# Fitting a minibinder to a sigma factor surface

How does a small protein grip a surface where greasy and charged groups sit side by side? That is the problem posed by this site on an RNA polymerase sigma-24 subunit of the ECF subfamily, from Desulfitobacteriaceae. Tyrosines, leucines, a phenylalanine and a methionine lie among arginines and aspartates, which are costly to bury without a partner.

The target sequence: MEIVNRSADLCREENIKVKLAKAGDKAAFCTLIDGHRLALYRVARGILDSDFDAADAIQETVISAYTHIGALNKDEYFKTWLIRILINECKKILRKSRQTIFMETVTDQAVLDHYPSDNAASDFVNRLDWELRQVIVLYYYEDFRVSEIARILRIPQGTVKSRLARARGKLLNLMSVKGEEKDEKR

The starting binder, a helical protein of 90 residues: MRRRRRRLRRRLRRVRDYEAAFEAVRRYEPEHWERLGGDEDLFIRIYLFFRLLEMSGDPDETIERVLESAEEEGNEAFFEFLEEVLDRVE

This is the structural model for those sequences.
């Protein structure tokens, strides 16, 4: 029980739980999910505009992960694999919300009422389109490396880098006083 | 280093209005951003840190994770800019 490197020990402990979960150990699976609960929340909430929708996405992610963990090829990729499932669930929710908006096109206010409060003018991440929002949330909220983001999204690393550069440019423009004036003219 | 992180943790826990912190960060002119090493990433990272704290269900965990990560990376500019923002909010 001599632990020399805490980072390596934590990875080793997680890999053990992944193996147990793949063998059907429900308690090991629940412990794995609990260890990633805040990561799931940060990503889901960064992409979705409501705590309610984030909770739905996380719940569906946990169900899907439990069902498919046996297909996980490399145990050390558990986190990126789990986040990829979450991204897909977030996408489904956004599609549903957009379909509801189209059916209620007379009032955009009804869509805003379905998302929790704090639609502060300073929430500029929500003004990014899907492709840019994903990379900003993964890179800045959860500190994924470019290579990990490329794996999660199944896109080339060069594409991740270019999307990050574009997203940073849009955020900087939105965050400036001059950028807020431009938003009104759009 | 441990003392700086501990002190910053305490200051961050005292912030009662993360929207004011957003505004303090946002009002930096682009020229000031460049003087902080010309690092748009640093500016974006600090802004998004306060956004994350505002929406977090566990702000103490978020503070510890982000400060520990910045310390491990040796990101002195992050700590310097964060302190400057906190000085303006407090």
């Amino acid at each position: 029980m001599e632990i020399v490197n805490r980072s390596a020990d934590l990875c080793r402990e997680e890999n053990i739980k992944v193996k147990l979960a793949k063998a059907g150990d429900k308690a090991a699976f629940c412990t794995l999910i609990d260890g990633h609960r805040l990561a799931l929340y940060r990503v889901a909430r960064g992409i979705l505009d409501s705590d309610f929708d984030a909770a739905d996405a996380i719940q569906e992610t946990v169900i899907s992960a439990y069902t498919h963990i046996g297909a996980l090829n490399k145990d050390e990729y558990f986190k990126t694999w789990l986040i990829r499932i979450l991204i897909n669930e977030c996408k489904k929710i956004l599609r549903k919300s957009r379909q509801t908006i189209f059916m209620e096109t007379v009032t955009d206010q009804a869509v805003l009422d379905h998302y929790p409060s704090d639609n502060a003018a300073s929430d500029f991440v929500n003004r990014l389109d899907w492709e840019l929002r994903q990379v900003i949330v993964l890179y800045y909220y959860e500190d994924f490396r470019v290579s990990e983001i490329a794996r999660i999204l199944r896109i080339p690393q060069g594409t991740v880098k270019s999307r990050l550069a574009r997203a940073r440019g849009k955020l900087l423009n939105l965050m400036s006083v001059k950028g807020e004036e431009k938003d009104e003219k759009r | 280093m441990r003392r700086r992180r501990r002190r910053l943790r305490r200051r961050l826990r005292r912030v009662r209005d993360y929207e004011a912190a957003f505004e303090a960060v946002r009002r930096y002119e682009p020229e000031h951003w460049e003087r902080l090493g010309g690092d748009e990433d640093l500016f974006i990272r600090i802004y998004l840190f306060f956004r994350l704290l505002e929406m977090s269900g566990d702000p103490d965990e978020t503070i510890e994770r982000v400060l520990e990560s910045a310390e491990e990376e040796g990101n002195e500019a992050f700590f310097e800019f964060l302190e400057e923002v906190l000085d303006r909010v407090e």

All structures and effects on binding here are computed, not measured. Each step makes one or two substitutions in the baseline, meaning the best binder so far.

1. Binder Tyr47, on helix 3, rests against target Phe124 and Met175 and hydrogen bonds to the target backbone at Ser122 and Phe124. With Tyr47 to Phe, does predicted binding go up, go down or stay flat? It goes up, and this becomes the baseline. The ring keeps both packing partners while the hydrogen bonds disappear, which suggests that the hydroxyl does not repay the cost of leaving water.

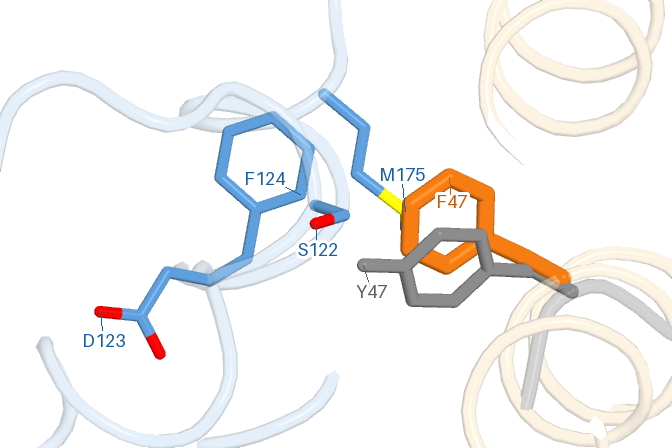
Tyr47 to Phe, with the old side chain in gray, the new one in orange, and target Ser122, Asp123, Phe124 and Met175 in blue. Here and below, any dashes link polar atoms that lie close in one sampled model; some don't hold up in repeat predictions, and the text doesn't count them.

2. Binder Arg45 lies against target Tyr140 and forms a salt bridge with Asp143, while binder Phe47 covers target Phe124 and Met175. Does pairing Arg45 to Tyr with Phe47 to Ala help or hurt? It is predicted to hurt badly. The tyrosine still meets Tyr140 but loses the salt bridge, and the alanine reaches only Met175. Either loss could be responsible.

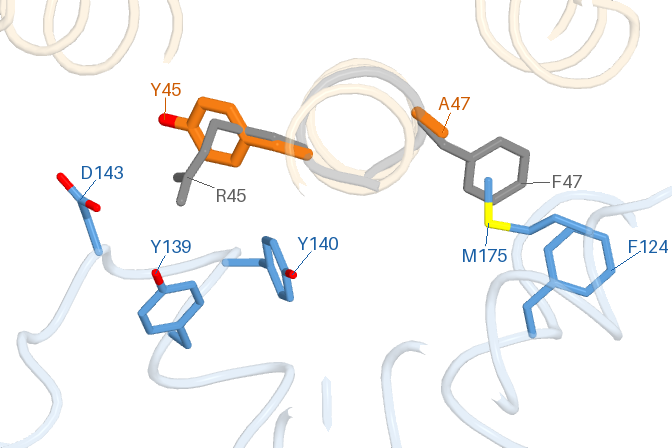
Arg45 to Tyr and Phe47 to Ala, beside target Phe124, Tyr140, Asp143 and Met175.

3. Binder Phe22 touches target Ser122, and binder Leu48 nestles against target Tyr140 and Tyr141. Would Phe22 to Tyr with Leu48 to Arg be expected to raise or lower binding? Lower it, and sharply. No reliable bound arrangement emerges. Forcing a charge into a leucine's greasy seat is a plausible cause, though neither substitution is tested alone.

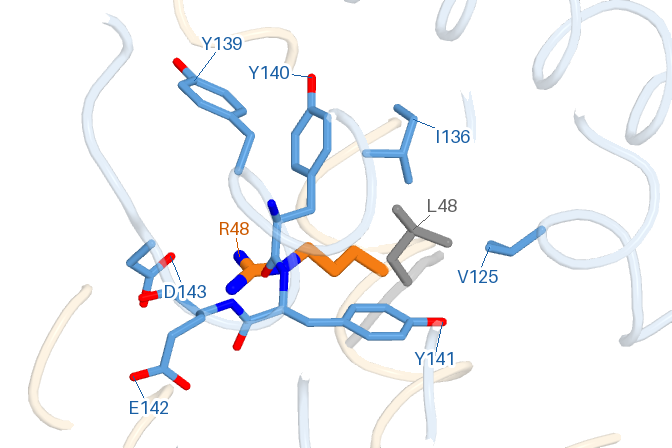
Leu48 to Arg, laid onto the earlier design's pose, near target Val125, Ile136, Tyr140 and Tyr141.

4. Binder Ile44 fits among target Tyr140, Arg168, Leu171 and Leu172, and binder Phe47 meets target Phe124 and Met175. Do Ile44 to Phe and Phe47 to Trp strengthen or weaken the complex? They greatly weaken the modelled complex, leaving the binder's placement uncertain. Both side chains grow, so together they probably overfill this patch.

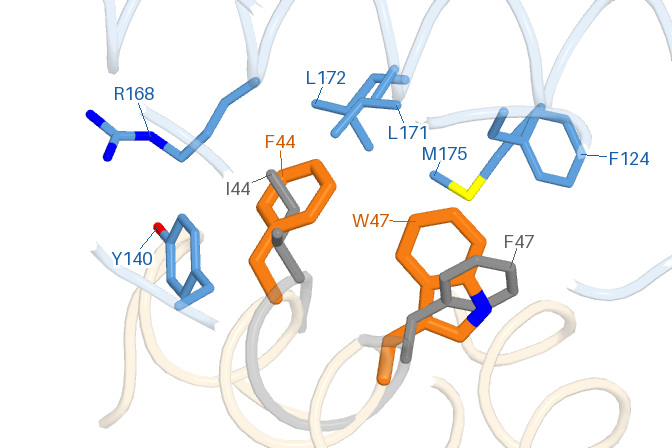
Ile44 to Phe and Phe47 to Trp, among target Phe124, Tyr140, Leu171, Leu172 and Met175.

5. Binder Glu29 only grazes target Lys178, while binder Met55 leans on target Arg45 and Tyr141. What do Glu29 to Ile and Met55 to Phe do to binding? They enhance predicted binding, and both are carried forward. The isoleucine finds target Val177. The phenylalanine keeps the methionine's partners and adds target Tyr41, through packing and a backbone hydrogen bond. Better nonpolar coverage at either position could explain the gain.

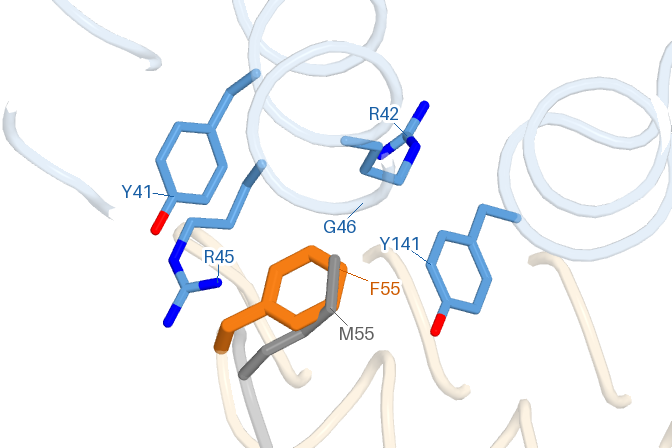
Met55 to Phe, with target Tyr41, Arg42, Arg45 and Tyr141.

6. In this baseline, binder Trp33 covers target Leu172 and Val177, and binder Arg45 lies along target Tyr140. How do Trp33 to Tyr and Arg45 to Lys affect binding? They impair it, by the prediction. Both replacements keep those partners, so the contacts offer little explanation, although smaller side chains may cover the same surface less fully.

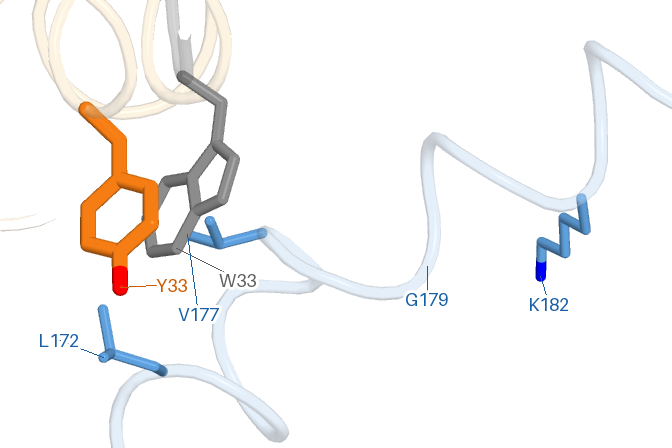
Trp33 to Tyr, near target Leu172 and Val177.

7. Binder Phe47 now touches target Ala121, Phe124 and Met175. Is binding up, down or flat after Phe47 to Gln? Computed binding is far down, and the binder has no convincing position on the target. A polar, flexible amide is presumably a poor substitute for a ring against these hydrophobic neighbors.

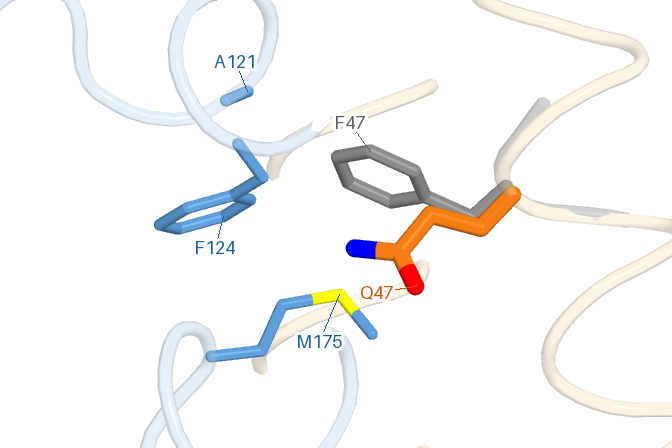
Phe47 to Gln, laid onto the earlier design's pose, with target Ala121, Phe124 and Met175.

8. Binder Leu52 sits against target Arg42 and Tyr141. Is Leu52 to Lys helpful, harmful or neutral? It is predicted to be harmful. The lysine keeps Tyr141 and gains both a salt bridge to target Asp143 and a hydrogen bond to the backbone of target Tyr140. However, it leaves Arg42, and binder Phe55 loses hold of target Tyr41. The new polar links apparently fail to make up for the lost packing.

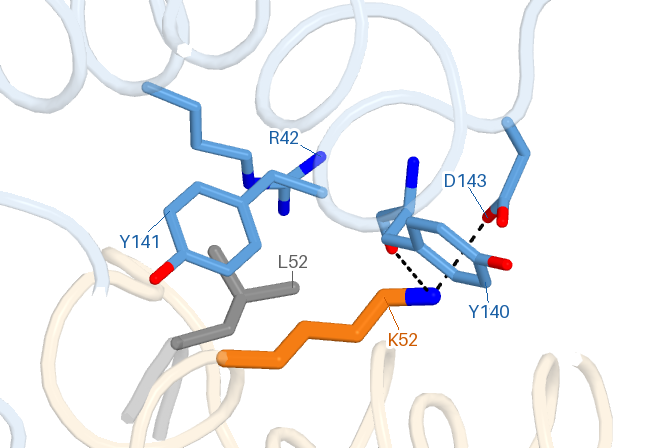
Leu52 to Lys, among target Arg42, Tyr140, Tyr141 and Asp143.

9. Binder Arg26, on helix 2, donates a hydrogen bond to the backbone of target Met175. Should we expect Arg26 to Lys to raise or lower binding? Lower it, according to the prediction. The lysine trades that bond for packing against target Phe124 and Met175, and binder Phe55 no longer lies against target Tyr41. The charge is unchanged, so side chain shape probably matters here.

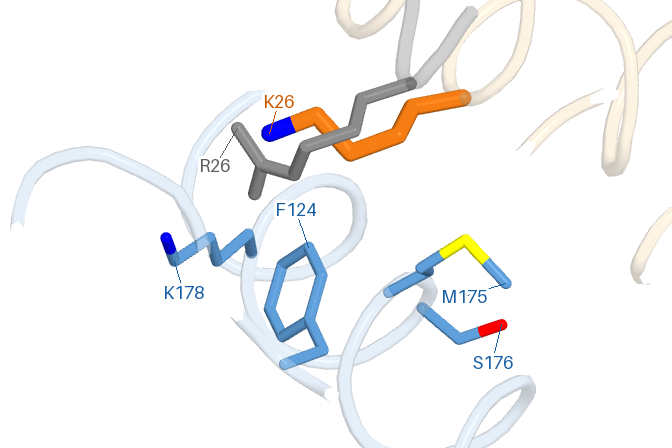
Arg26 to Lys, beside target Phe124, Met175, Ser176 and Lys178.

10. Binder Arg45 still stretches along target Tyr140. Does Arg45 to Val make the complex stronger or weaker? Much weaker, as modelled, with no dependable docked structure. A short, branched valine probably cannot span the tyrosine or offer anything to nearby target Asp143, and it is also less comfortable in a helix.

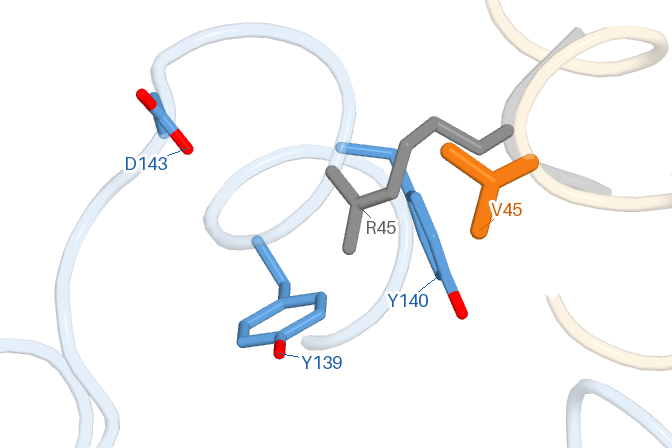
Arg45 to Val, laid onto the earlier design's pose, with target Tyr139, Tyr140 and Asp143.

11. Binder Arg51 pairs with target Asp49, touches Ser122 and Tyr141, and sits near the like charge of the target's Arg45. Binder Phe55 contacts target Tyr41, Arg45 and Tyr141. What happens with Arg51 to Ile and Phe55 to Asp? Predicted binding is severely impaired, and the binder cannot be placed with confidence. Removing a salt bridge while swapping a packed ring for a carboxylate is probably too much to absorb.

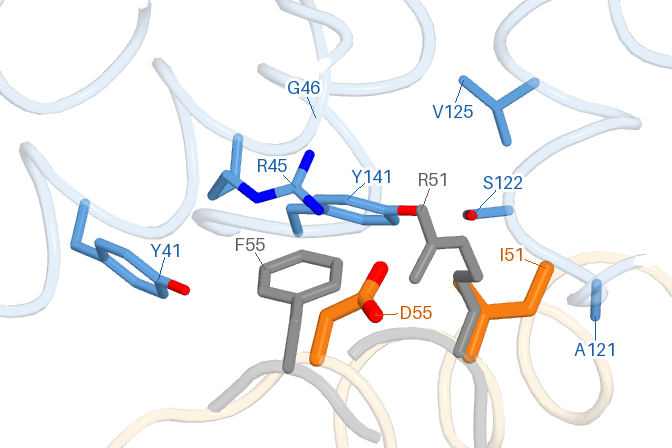
Arg51 to Ile and Phe55 to Asp, near target Tyr41, Arg45, Ser122 and Tyr141.

12. Binder Ile29 touches target Val177, and binder Arg51 has its salt bridge to target Asp49. In brief, what do Ile29 to Tyr and Arg51 to Met mean for binding? A large predicted loss. The tyrosine shifts to target Leu172, and the methionine settles against target Ala121, Ser122 and Val125. The missing charge pair may matter, but packing also slips elsewhere and the tyrosine could share the blame.

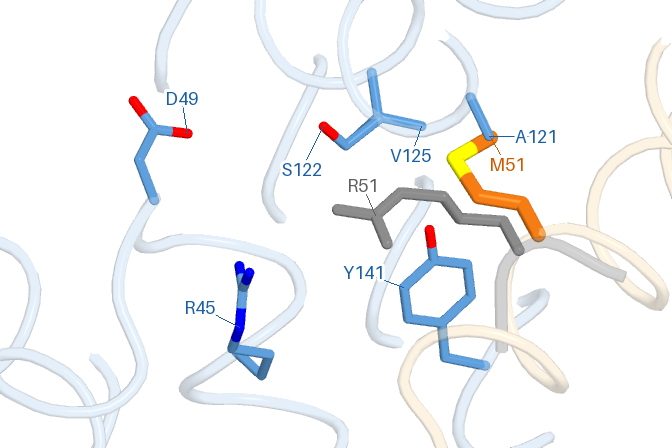
Arg51 to Met, with target Asp49, Ala121, Ser122 and Val125.

13. Binder Arg26 hydrogen bonds to the backbone of target Met175, whereas binder His32 has no lasting contact with the target. Do Arg26 to Gln and His32 to Leu send binding up or down? Up, in the prediction, and both join the baseline. The glutamine touches target Ser122, the leucine stays clear of the interface, and binder Ile29 and Phe43 close in on Met175. Helix 2 may be seating better, though the credit cannot be given to either substitution alone.

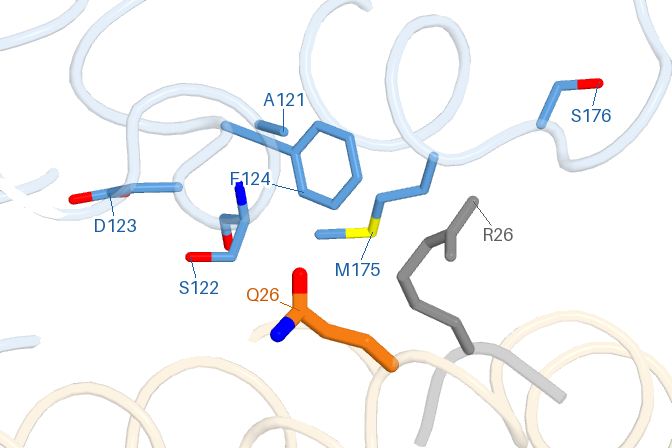
Arg26 to Gln, beside target Ser122, Phe124 and Met175.

14. Binder Arg51 now bridges target Asp49 and Asp123, still close to the target's Arg45. Does Arg51 to Glu help or hurt? It hurts computed binding greatly. Both salt bridges vanish, and the glutamate touches only target Ala121. Reversing the charge might seem to relieve repulsion between the arginines, but the aspartates appear to set the preference here.

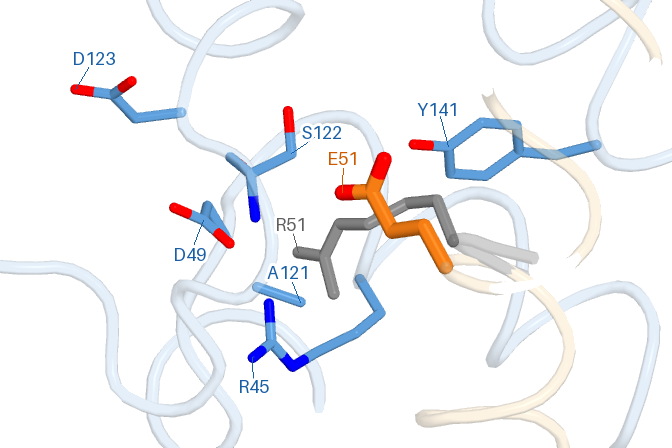
Arg51 to Glu, among target Arg45, Asp49, Ala121 and Asp123.

15. Binder Asp41 forms a hydrogen bond with target Tyr140. Would Asp41 to Trp be expected to raise or lower binding? Most likely lower it, by a wide margin, and no trustworthy complex is predicted. The bulky indole probably both forfeits the hydrogen bond and crowds a spot suited to a small polar group.

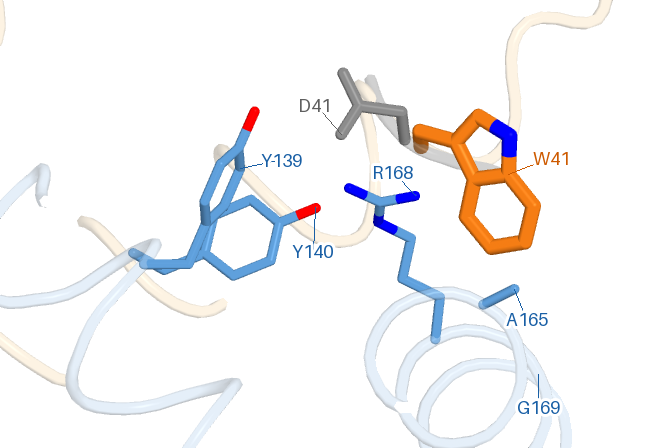
Asp41 to Trp, near target Tyr139, Tyr140, Ala165 and Arg168.

16. Binder Glu40 rests on target Leu172, and binder Arg51 pairs with target Asp49 and Asp123. Do Glu40 to Val and Arg51 to Asn strengthen or weaken the complex? They weaken it, as modelled. The valine adds contact with target Arg168, while the asparagine touches target Ala121 and hydrogen bonds to Tyr141. These gains seem too small to offset the lost salt bridges and the retreat of binder Ile44 from target Arg168 and Leu172.

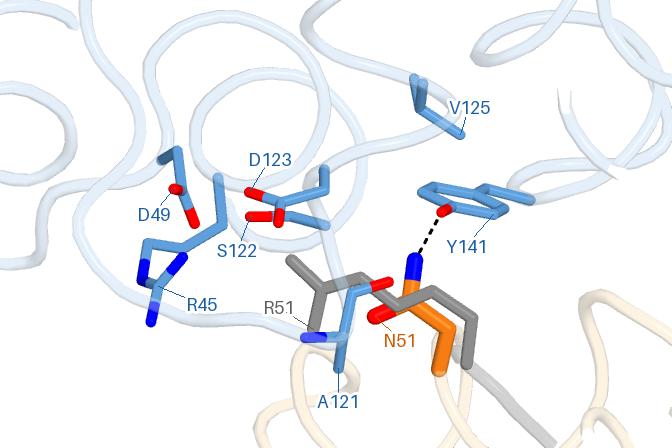
Arg51 to Asn, with target Asp49, Ala121, Asp123 and Tyr141.

17. Binder Arg4 lies in the arginine-rich helix 1 and makes no persistent contact with the target. What does Arg4 to Leu do to binding? It enhances predicted binding and is kept. The leucine is also away from the interface, although binder Phe55 regains its packing against target Tyr41. Direct contacts do not explain the result, but less crowding of positive charge may steady the binder's fold.

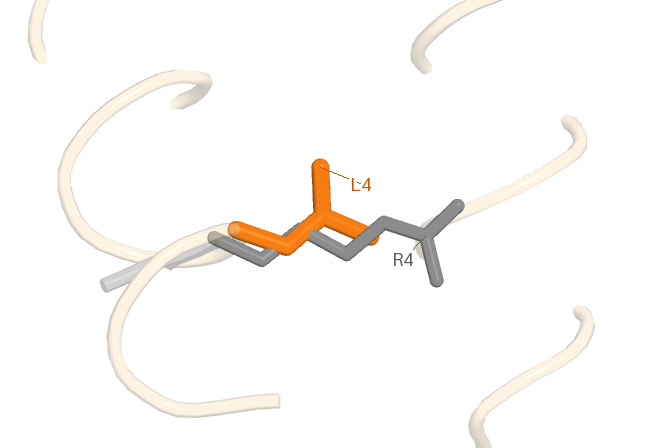
Arg4 to Leu, with the old binder laid onto the new pose and no target residue close enough to draw.

18. Binder Leu52 contacts target Arg42 and Tyr141, and a turn along the helix, binder Phe55 meets target Tyr41, Arg45 and Tyr141. How does binding fare with Leu52 to Phe and Phe55 to Ala? It is predicted to suffer heavily. The new ring reaches target Tyr140 and Tyr141, but the alanine loses touch with the target, and binder Arg51 lets go of target Asp49. A ring at position 52 apparently cannot stand in for one at 55.

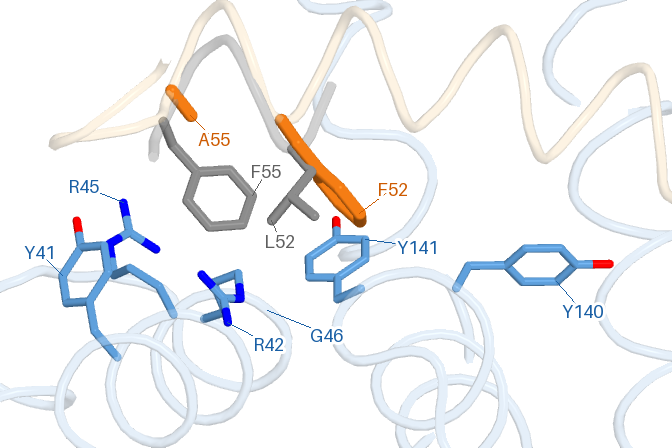
Leu52 to Phe and Phe55 to Ala, among target Tyr41, Arg42, Arg45, Tyr140 and Tyr141.

The best design overall comes from step 17. It carries Arg4 to Leu, Arg26 to Gln, Glu29 to Ile, His32 to Leu, Tyr47 to Phe and Met55 to Phe. Its predicted binding is far better than that of the starting binder, and its interface is modelled with confidence.

The final sequence: MRRLRRRLRRRLRRVRDYEAAFEAVQRYIPELWERLGGDEDLFIRIFLFFRLLEFSGDPDETIERVLESAEEEGNEAFFEFLEEVLDRVE

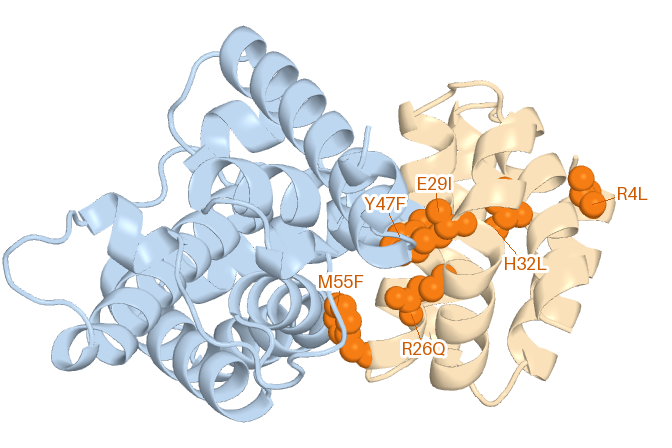
The whole final complex, with the target in pale blue, the binder in pale orange and the side chains that differ from the start as orange spheres.

What does this target want from a binder? The predictions favor an interface carried by helix 3, with a closely fitted hydrophobic face. Binder Ile44 sits among target Tyr140, Leu171 and Leu172, binder Leu48 and Leu52 cover target Tyr141, and binder Phe55 reaches target Tyr41. At binder position 47, facing target Phe124 and Met175, phenylalanine is preferred to both tyrosine and glutamine. Binder Ile29 and Trp33 extend the nonpolar surface from helix 2. The evidence for positions 29, 33, 44, 48 and 55 is less direct, since they change only in paired substitutions.

Around that face, the predictions favor particular polar partners: binder Asp41 for target Tyr140, binder Arg45 for target Tyr140 and Asp143, and binder Arg51 for target Asp49 and Asp123. They disfavor putting charged or polar groups into the hydrophobic face, enlarging positions 44 and 47 together, adding bulk at 41, and shortening the arginine at 45 or reversing the charge at 51. A new salt bridge is not enough in itself, and the modelled interface does best when its existing packing and charge pairs are kept together.